The target is the DUF4398 domain-containing protein from Gemmatimonadaceae bacterium.

Target sequence: MPIPGLPEPSIRLALLALAAGLAACAGGNDPQKQLKTLQSWQASVSLTTDAVHRGWAPRRYGAQLRDRASAALNESRKAPPKAASPSALDELRRAERELAERIDTLGRAVAP

Starting nanobody, numbered sequentially along the chain: EVQLVESGGGLVQAGGSLRLSCVASGIIIRNHAMAWYRQPPGNERDWVATIKGSILLYADSVKGRFTVSRDNAKNTLYLQMNSLEPEDTATYYCWDKDTNIWGQGTLVTVSS

In silico complex, binder last:
């Protein structure tokens, strides 16, 4: 059974930025990087939900992606944002809520 | 009579490449959701990749190594397999979701 790694994004451009070879070892969480990661998950979860609904991908693949997206959401919620402006923090928390909603929708699409 | 016929399988060393073809007859596969599945020896059939229009979906185990494509003029679905690993050894089947027709399969053996 395949074990999904990173999100399978149709949005491949975000992954190219990470492949630039600089590991994110700057310490702490950069709110802009955290936001981009959440937005990439939002897109991947939505694409996967649609694919499962249309029968283009198996429910098992969708369940695996849901689990990975849930883990990513949990990590985001546990990570204190570094010295973020109030507006940057608000945007981050909105993105987390939206991801949570999309994860719930995918969970219903893959339920037995 | 509607048929899907796979070809291009064979024996290849790890690290090698193969291109599988799936020729459709009796139907026009333009716009169909089409997929590749594989059945490793002694295991169940497992999803590999799906193509629908410009949407391409891949199982995590093959992402970055395999590419699904379609040539509408030849009514043919392809699977380009690069960086093959022994775990890729399986009988590969093409499937047309719109008609629920399967091909008879082509065997790929990857030797270490």
């Amino acid at each position: 059974m395949p074990i999904p790694g990173l999100p399978e994004p149709s949005i491949r451009l975000a992954l190219l930025a990470l492949a630039a070879g600089l590991a994110a070892c700057a310490g702490g969480n950069d709110p802009q990087k955290q936001l981009k990661t959440l937005q990439s998950w939002q897109a991947s979860v939505s694409l996967t939900t649609d694919a499962v609904h249309r029968g283009w991908a198996p429910r098992r693949y969708g369940a695996q992606l849901r689990d990975r997206a849930s883990a990513a959401l949990n990590e985001s919620r546990k990570a204190p944002p570094k010295a973020a402006s109030p507006s940057a923090l608000d945007e981050l928390r909105r993105a987390e809520r939206e991801l949570a909603e999309r994860i719930d929708t995918l969970g219903r699409a893959v339920a037995p | 009579e509607v048929q899907l016929v796979e070809s291009g399988g064979g024996l290849v060393q790890a690290g090698g490449s193969l291109r599988l073809s799936c020729v459709a007859s009796g139907i026009i596969i333009r716009n169909h959701a089409m997929a590749w599945y594989r059945q490793p020896p002694g295991n169940e059939r497992d999803w590999v990749a799906t193509i629908k229009g410009s949407i391409l979906l891949y199982a995590d185990s093959v992402k970055g190594r395999f590419t699904v494509s379609r040539d509408n003029a030849k009514n043919t679905l392809y699977l380009q397999m690069n960086s093959l690993e022994p775990e890729d050894t399986a009988t590969y089947y093409c499937w047309d979701k719109d008609t629920n027709i399967w091909g008879q399969g082509t065997l790929v053996t990857v030797s270490s």

All structures and binding effects here are computed predictions, not measurements.

How should a candidate with T to F at binder position 50 rank against the starting design, our reference?

Prediction: Below the reference. In CDR2, T50 touches target W56 and hydrogen-bonds to its backbone. Phenylalanine is bulkier and lacks a hydroxyl, which may explain the loss, though the candidate cannot be placed reliably.

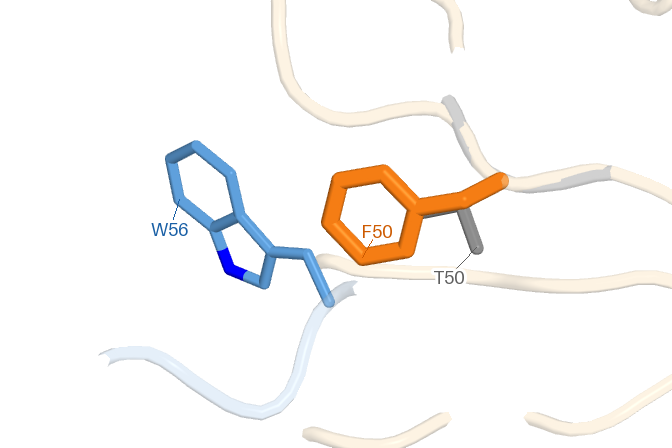
T to F at position 50, overlaid on the reference pose, with the old side chain gray, the new orange and target W56 blue. These views use one predicted model apiece and draw its polar contacts as dashes; the description keeps to bonds found in a majority of the models.

Is it bad news for binding to combine T to I at position 50, I to E at 55 and Y to K at 58?

Prediction: Yes, very bad news. No dependable pose emerges. Losing the T50 hydroxyl could hurt, as could a charge where I55 meets target W56, but these CDR2 mutations are not tested separately.

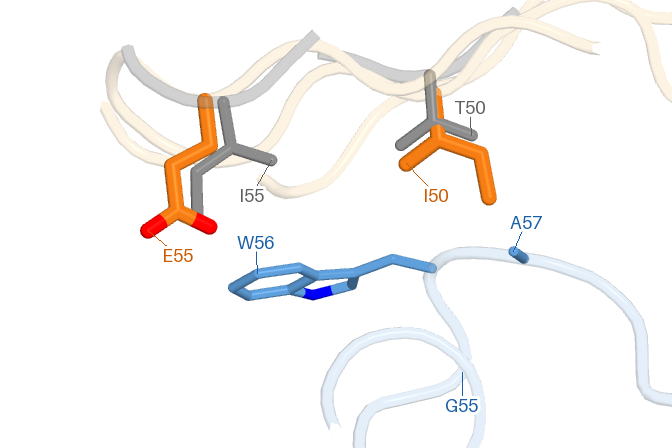
I to E at position 55 and T to I at 50, overlaid near target G55, W56 and A57.

So if I introduce I to W at position 55, L to K at 57 and Y to H at 58, does binding go down?

Prediction: Yes, it drops sharply. Binder L57 rests against target L47 and W56, nonpolar surroundings that probably suit lysine poorly. The new contacts are uncertain, and the other mutations may contribute.

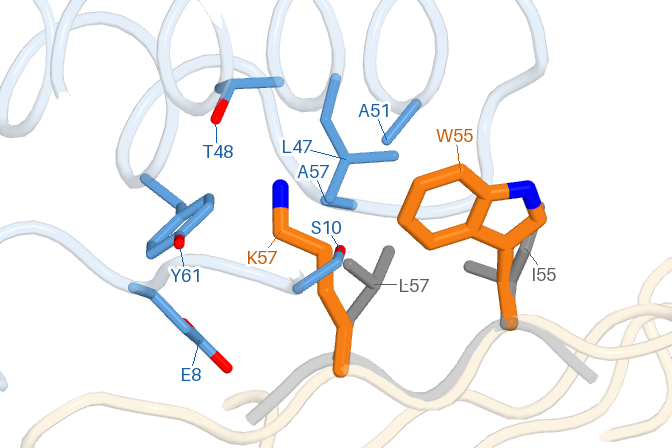
L to K at position 57 and I to W at 55, overlaid near target L47, A51 and Y61.

Would you expect Y to D at position 58 to destabilise the complex?

Prediction: No, stability likely stays about the same. Y58 only grazes target R12 and Y61, and aspartate still grazes Y61 in a shifted pose. This side chain seems to contribute little, and the reference stands.

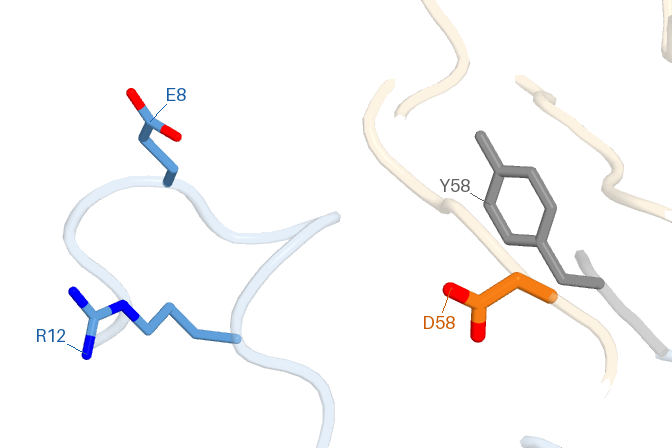
Y to D at position 58, with target E8 and R12.

Where should a candidate with R to S at position 30, I to L at 55 and N to D at 100 rank?

Prediction: About level with the reference, which we keep. Positions 30 in CDR1 and 100 in CDR3 have no lasting target contact before or after. The pose shifts, and L55 retains target W56 while adding L47, without evident benefit.

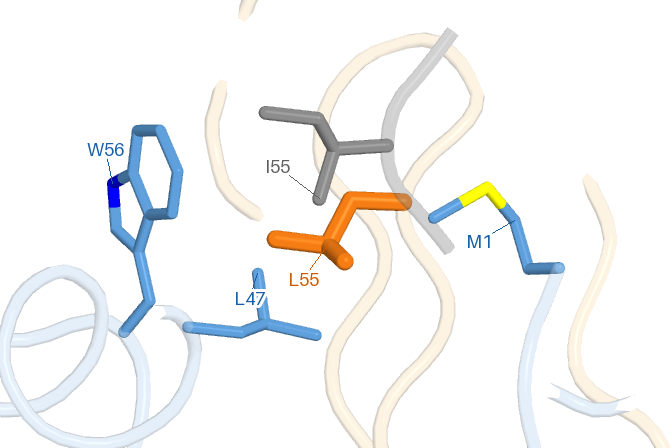
I to L at position 55, with target M1, L47 and W56.

May I ask whether A to K at position 33, T to P at 50 and Y to D at 58 are bad news for binding?

Prediction: Yes, very bad news. A33 in CDR1 and T50 both touch target W56, and their replacements cannot be placed with confidence. Since D58 alone is tolerated, suspicion falls on the long, charged lysine and on proline, which lacks threonine's hydroxyl.

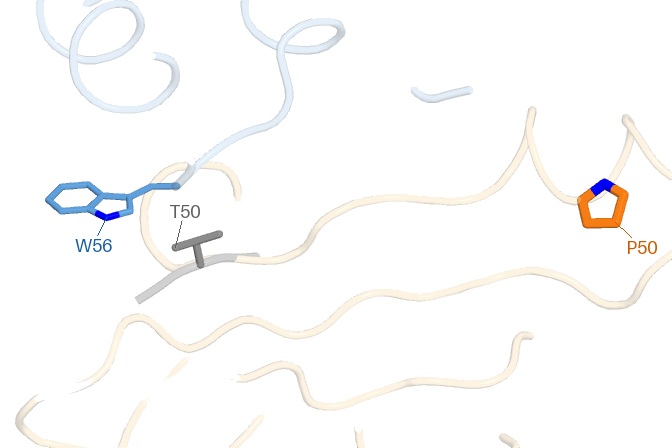
T to P at position 50, overlaid beside target W56.

If I introduce L to W at position 57, Y to V at 58 and D to E at 98, does binding fall?

Prediction: No, it rises greatly, and this becomes the reference. W57 keeps leucine's contacts with target L47 and W56 and adds A51 and Y61. The pose shifts, parting binder W47 from target A57 and binder I55 from target W56. V58 only brushes the target and E98 makes no steady contact, so the broad indole ring is a plausible, though unisolated, cause.

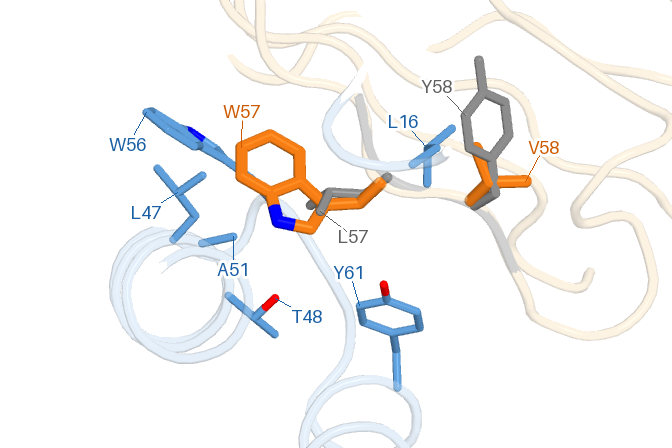
L to W at position 57 and Y to V at 58, with the old binder overlaid, near target L47, A51, W56 and Y61.

Would you expect I to A at position 28, S to K at 54 and L to P at 56 to destabilise the complex?

Prediction: No, it is likely stabilised, and all three carry forward. Unlike leucine, P56 reaches target A19, while position 54 loses a faint contact with S10 and position 28 stays off the interface. In the shifted pose, binder I55 gains target M1, and W57 gains target A57 and a hydrogen bond to T48. Proline may help by stiffening CDR2.

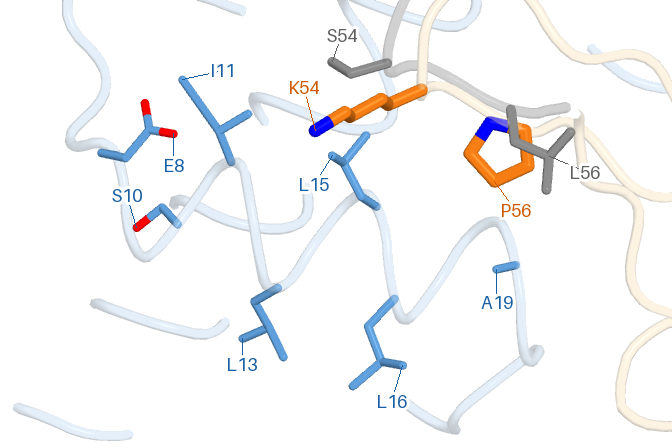
L to P at position 56 and S to K at 54, with target S10, L15 and A19.

How should I to V at position 55, P to L at 56 and W to L at 57 rank together against this reference?

Prediction: Far below it. I55 touches target M1, L15 and L47, while W57 spans the surface from L47 to Y61. Smaller replacements probably cover less, though no trustworthy pose confirms this.

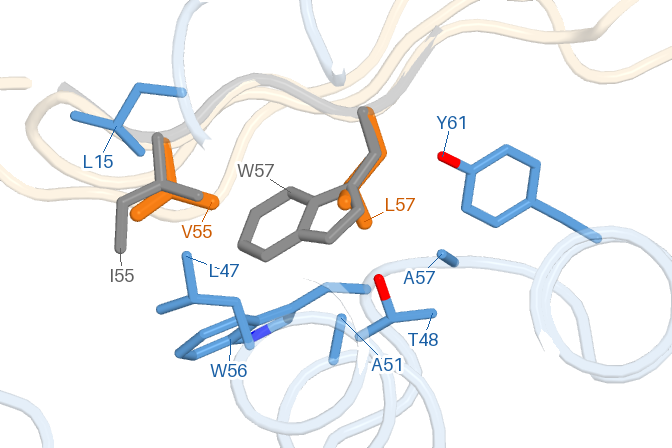
W to L at position 57 and I to V at 55, overlaid near target L15, L47, T48 and Y61.

Are P to L at position 56, W to L at 57 and V to Y at 58 bad news for binding?

Prediction: Yes, very bad news. As the pose shifts, L57 touches only target I11 and W56, with no hydrogen bond to T48. Position 56 loses target A19, and I55 trades M1, L15 and L47 for W56. CDR2 appears to lose much of its hold on the helices.

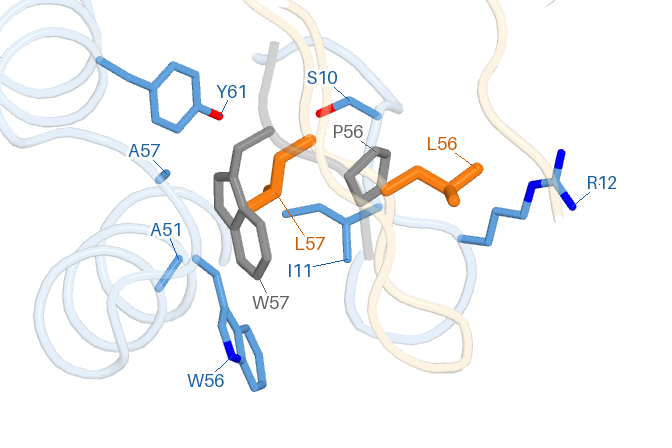
W to L at position 57 and P to L at 56, with target I11, R12 and W56.

So with I to F at position 55, P to L at 56 and W to F at 57, does binding go down?

Prediction: Yes, steeply. F57 keeps target A51, W56, A57 and Y61 but loses L47 and T48, and has no ring NH to donate a hydrogen bond. F55 retains only L47, L56 disengages, and framework K63 loses its hydrogen bond to target Y61 as the pose moves. An aromatic ring alone may not suffice at 57.

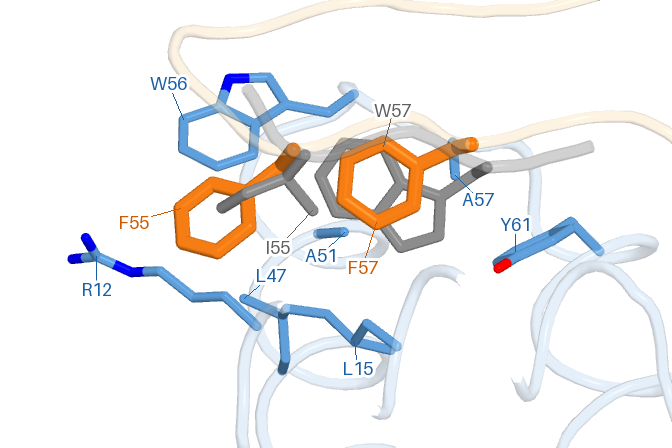
W to F at position 57 and I to F at 55, with target L47, A51, W56 and Y61.

Would I to L at position 55, V to P at 58 and E to D at 98 destabilise the complex?

Prediction: Yes, likely severely. V58 and E98 only skim the target, and an earlier candidate tolerates L55. Without a reliable pose, contacts do not explain this, though proline might distort the backbone beside W57.

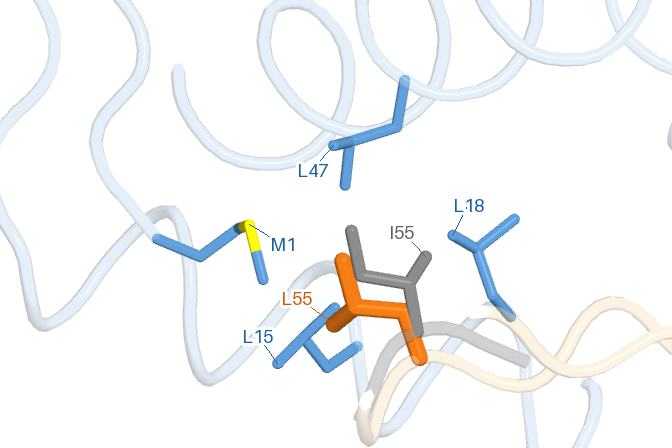
I to L at position 55, overlaid near target M1, L15, L18 and L47.

Where would you rank a candidate with K to R at position 52, I to V at 55 and W to I at 57?

Prediction: Far below the reference. Its placement is uncertain, but isoleucine offers neither tryptophan's flat surface nor its hydrogen-bond donor. Arginine might also disturb the contact K52 makes with target W56.

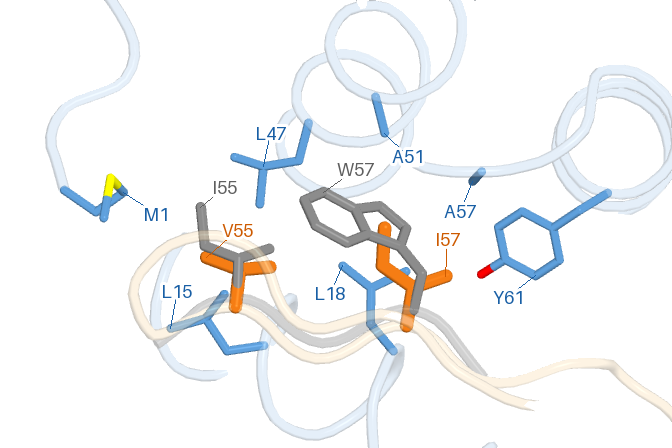
W to I at position 57 and I to V at 55, overlaid near target L15, L47, A51 and Y61.

Is W to Q at position 95 bad news for binding?

Prediction: No, it is good news, and we have a new reference. In CDR3, W95 hardly reaches target G55, and glutamine makes no steady contact. Elsewhere, binder K97 gains a hydrogen bond to the G55 backbone, I55 moves from target M1 to I11, and P56 from A19 to L15. The benefit seems indirect: removing bulk may let neighbours settle.

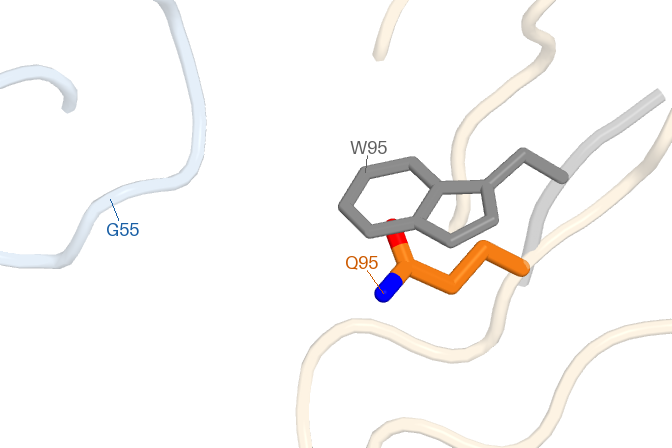
W to Q at position 95, with target G55.

If I now introduce T to V at position 50, P to K at 56 and K to R at 97, does binding go down?

Prediction: Yes, it drops heavily. T50 and K97 hydrogen-bond to the target loop's backbone, and P56 touches target L15. The new pose is unresolved, but valine matches threonine's shape without its hydroxyl, so a lost bond may contribute.

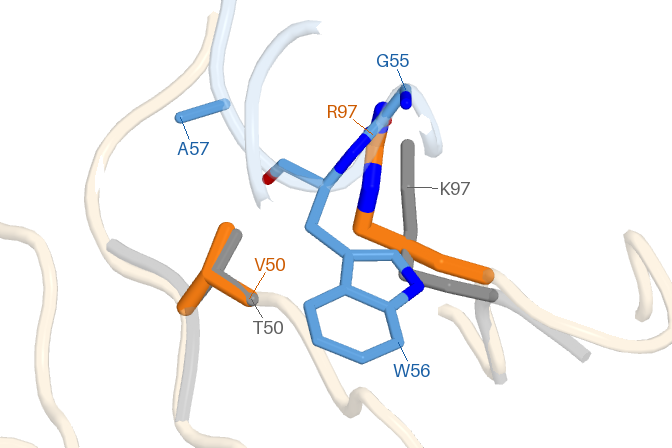
K to R at position 97 and T to V at 50, overlaid near target G55, W56 and A57.

Would you expect I to L at position 55, P to W at 56 and E to Q at 98 to destabilise the complex?

Prediction: Yes, it is likely destabilised. The new tryptophan meets target P9 and R12 instead of L15, and position 55 loses I11. The pose shifts and the salt bridge from framework D46 to target R60 breaks, perhaps because the bulky ring displaces the binder.

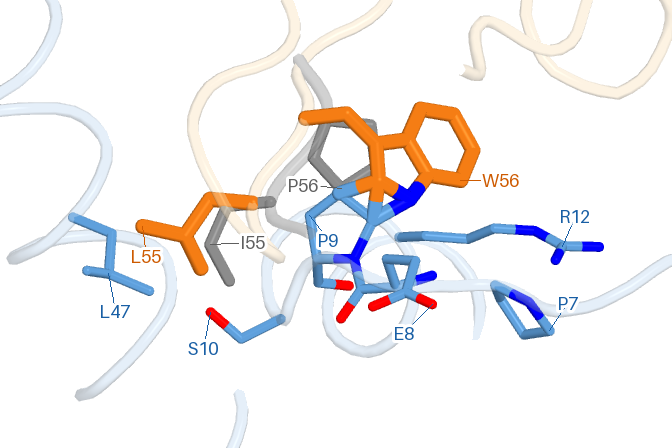
P to W at position 56 and I to L at 55, with the old binder overlaid, near target P9, R12 and L47.

How should a candidate with W to L at position 57, V to Y at 58 and T to D at 99 rank?

Prediction: Far below the reference. V58 and T99 make little or no contact, so losing W57's packing and hydrogen bond is the likeliest cause, although no firm pose supports that inference.

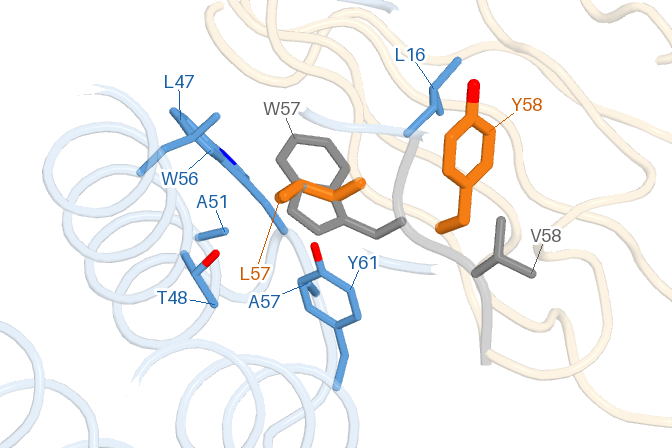
W to L at position 57 and V to Y at 58, overlaid near target L47, T48, W56 and Y61.

The best design is the candidate that introduces Q95, predicted to bind far better than the start, with a confidently modelled interface. It also carries A28, K54, P56, W57, V58 and E98.

Final sequence: EVQLVESGGGLVQAGGSLRLSCVASGIAIRNHAMAWYRQPPGNERDWVATIKGKIPWVADSVKGRFTVSRDNAKNTLYLQMNSLEPEDTATYYCQDKETNIWGQGTLVTVSS

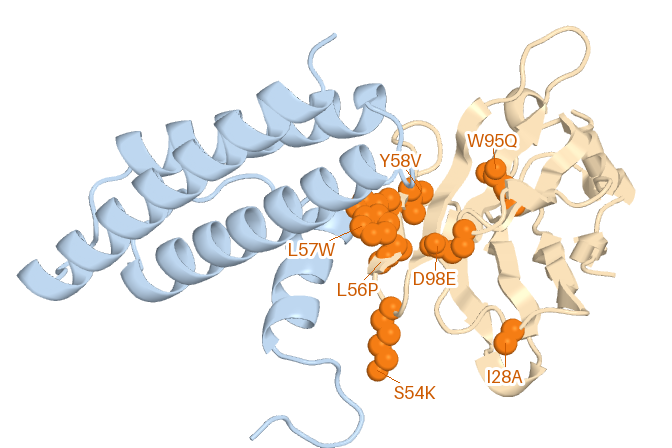
The final complex, with the target pale blue, the binder pale orange and mutated side chains as orange spheres.

What, then, does this target want? The predictions favor tryptophan at binder position 57, covering target L47, A51, W56, A57 and Y61 and hydrogen-bonding to T48. Beside it, nonpolar I55 and compact P56 meet the helical residues I11, L47 and L15. Binder A33, T50, K52 and K97 surround target W56, with T50 and K97 bonding to that loop's backbone. From the framework, aromatic W47 covers target A57, P58 and Y61, while acidic D46 and D60 pair with target R60 and R68.

The predictions disfavor losing the hydroxyl at 50. On the less direct evidence of combined mutations, they also disfavor a smaller residue at 57, a bulky one at 56, proline at 58, and charges at 33, 55 or 57.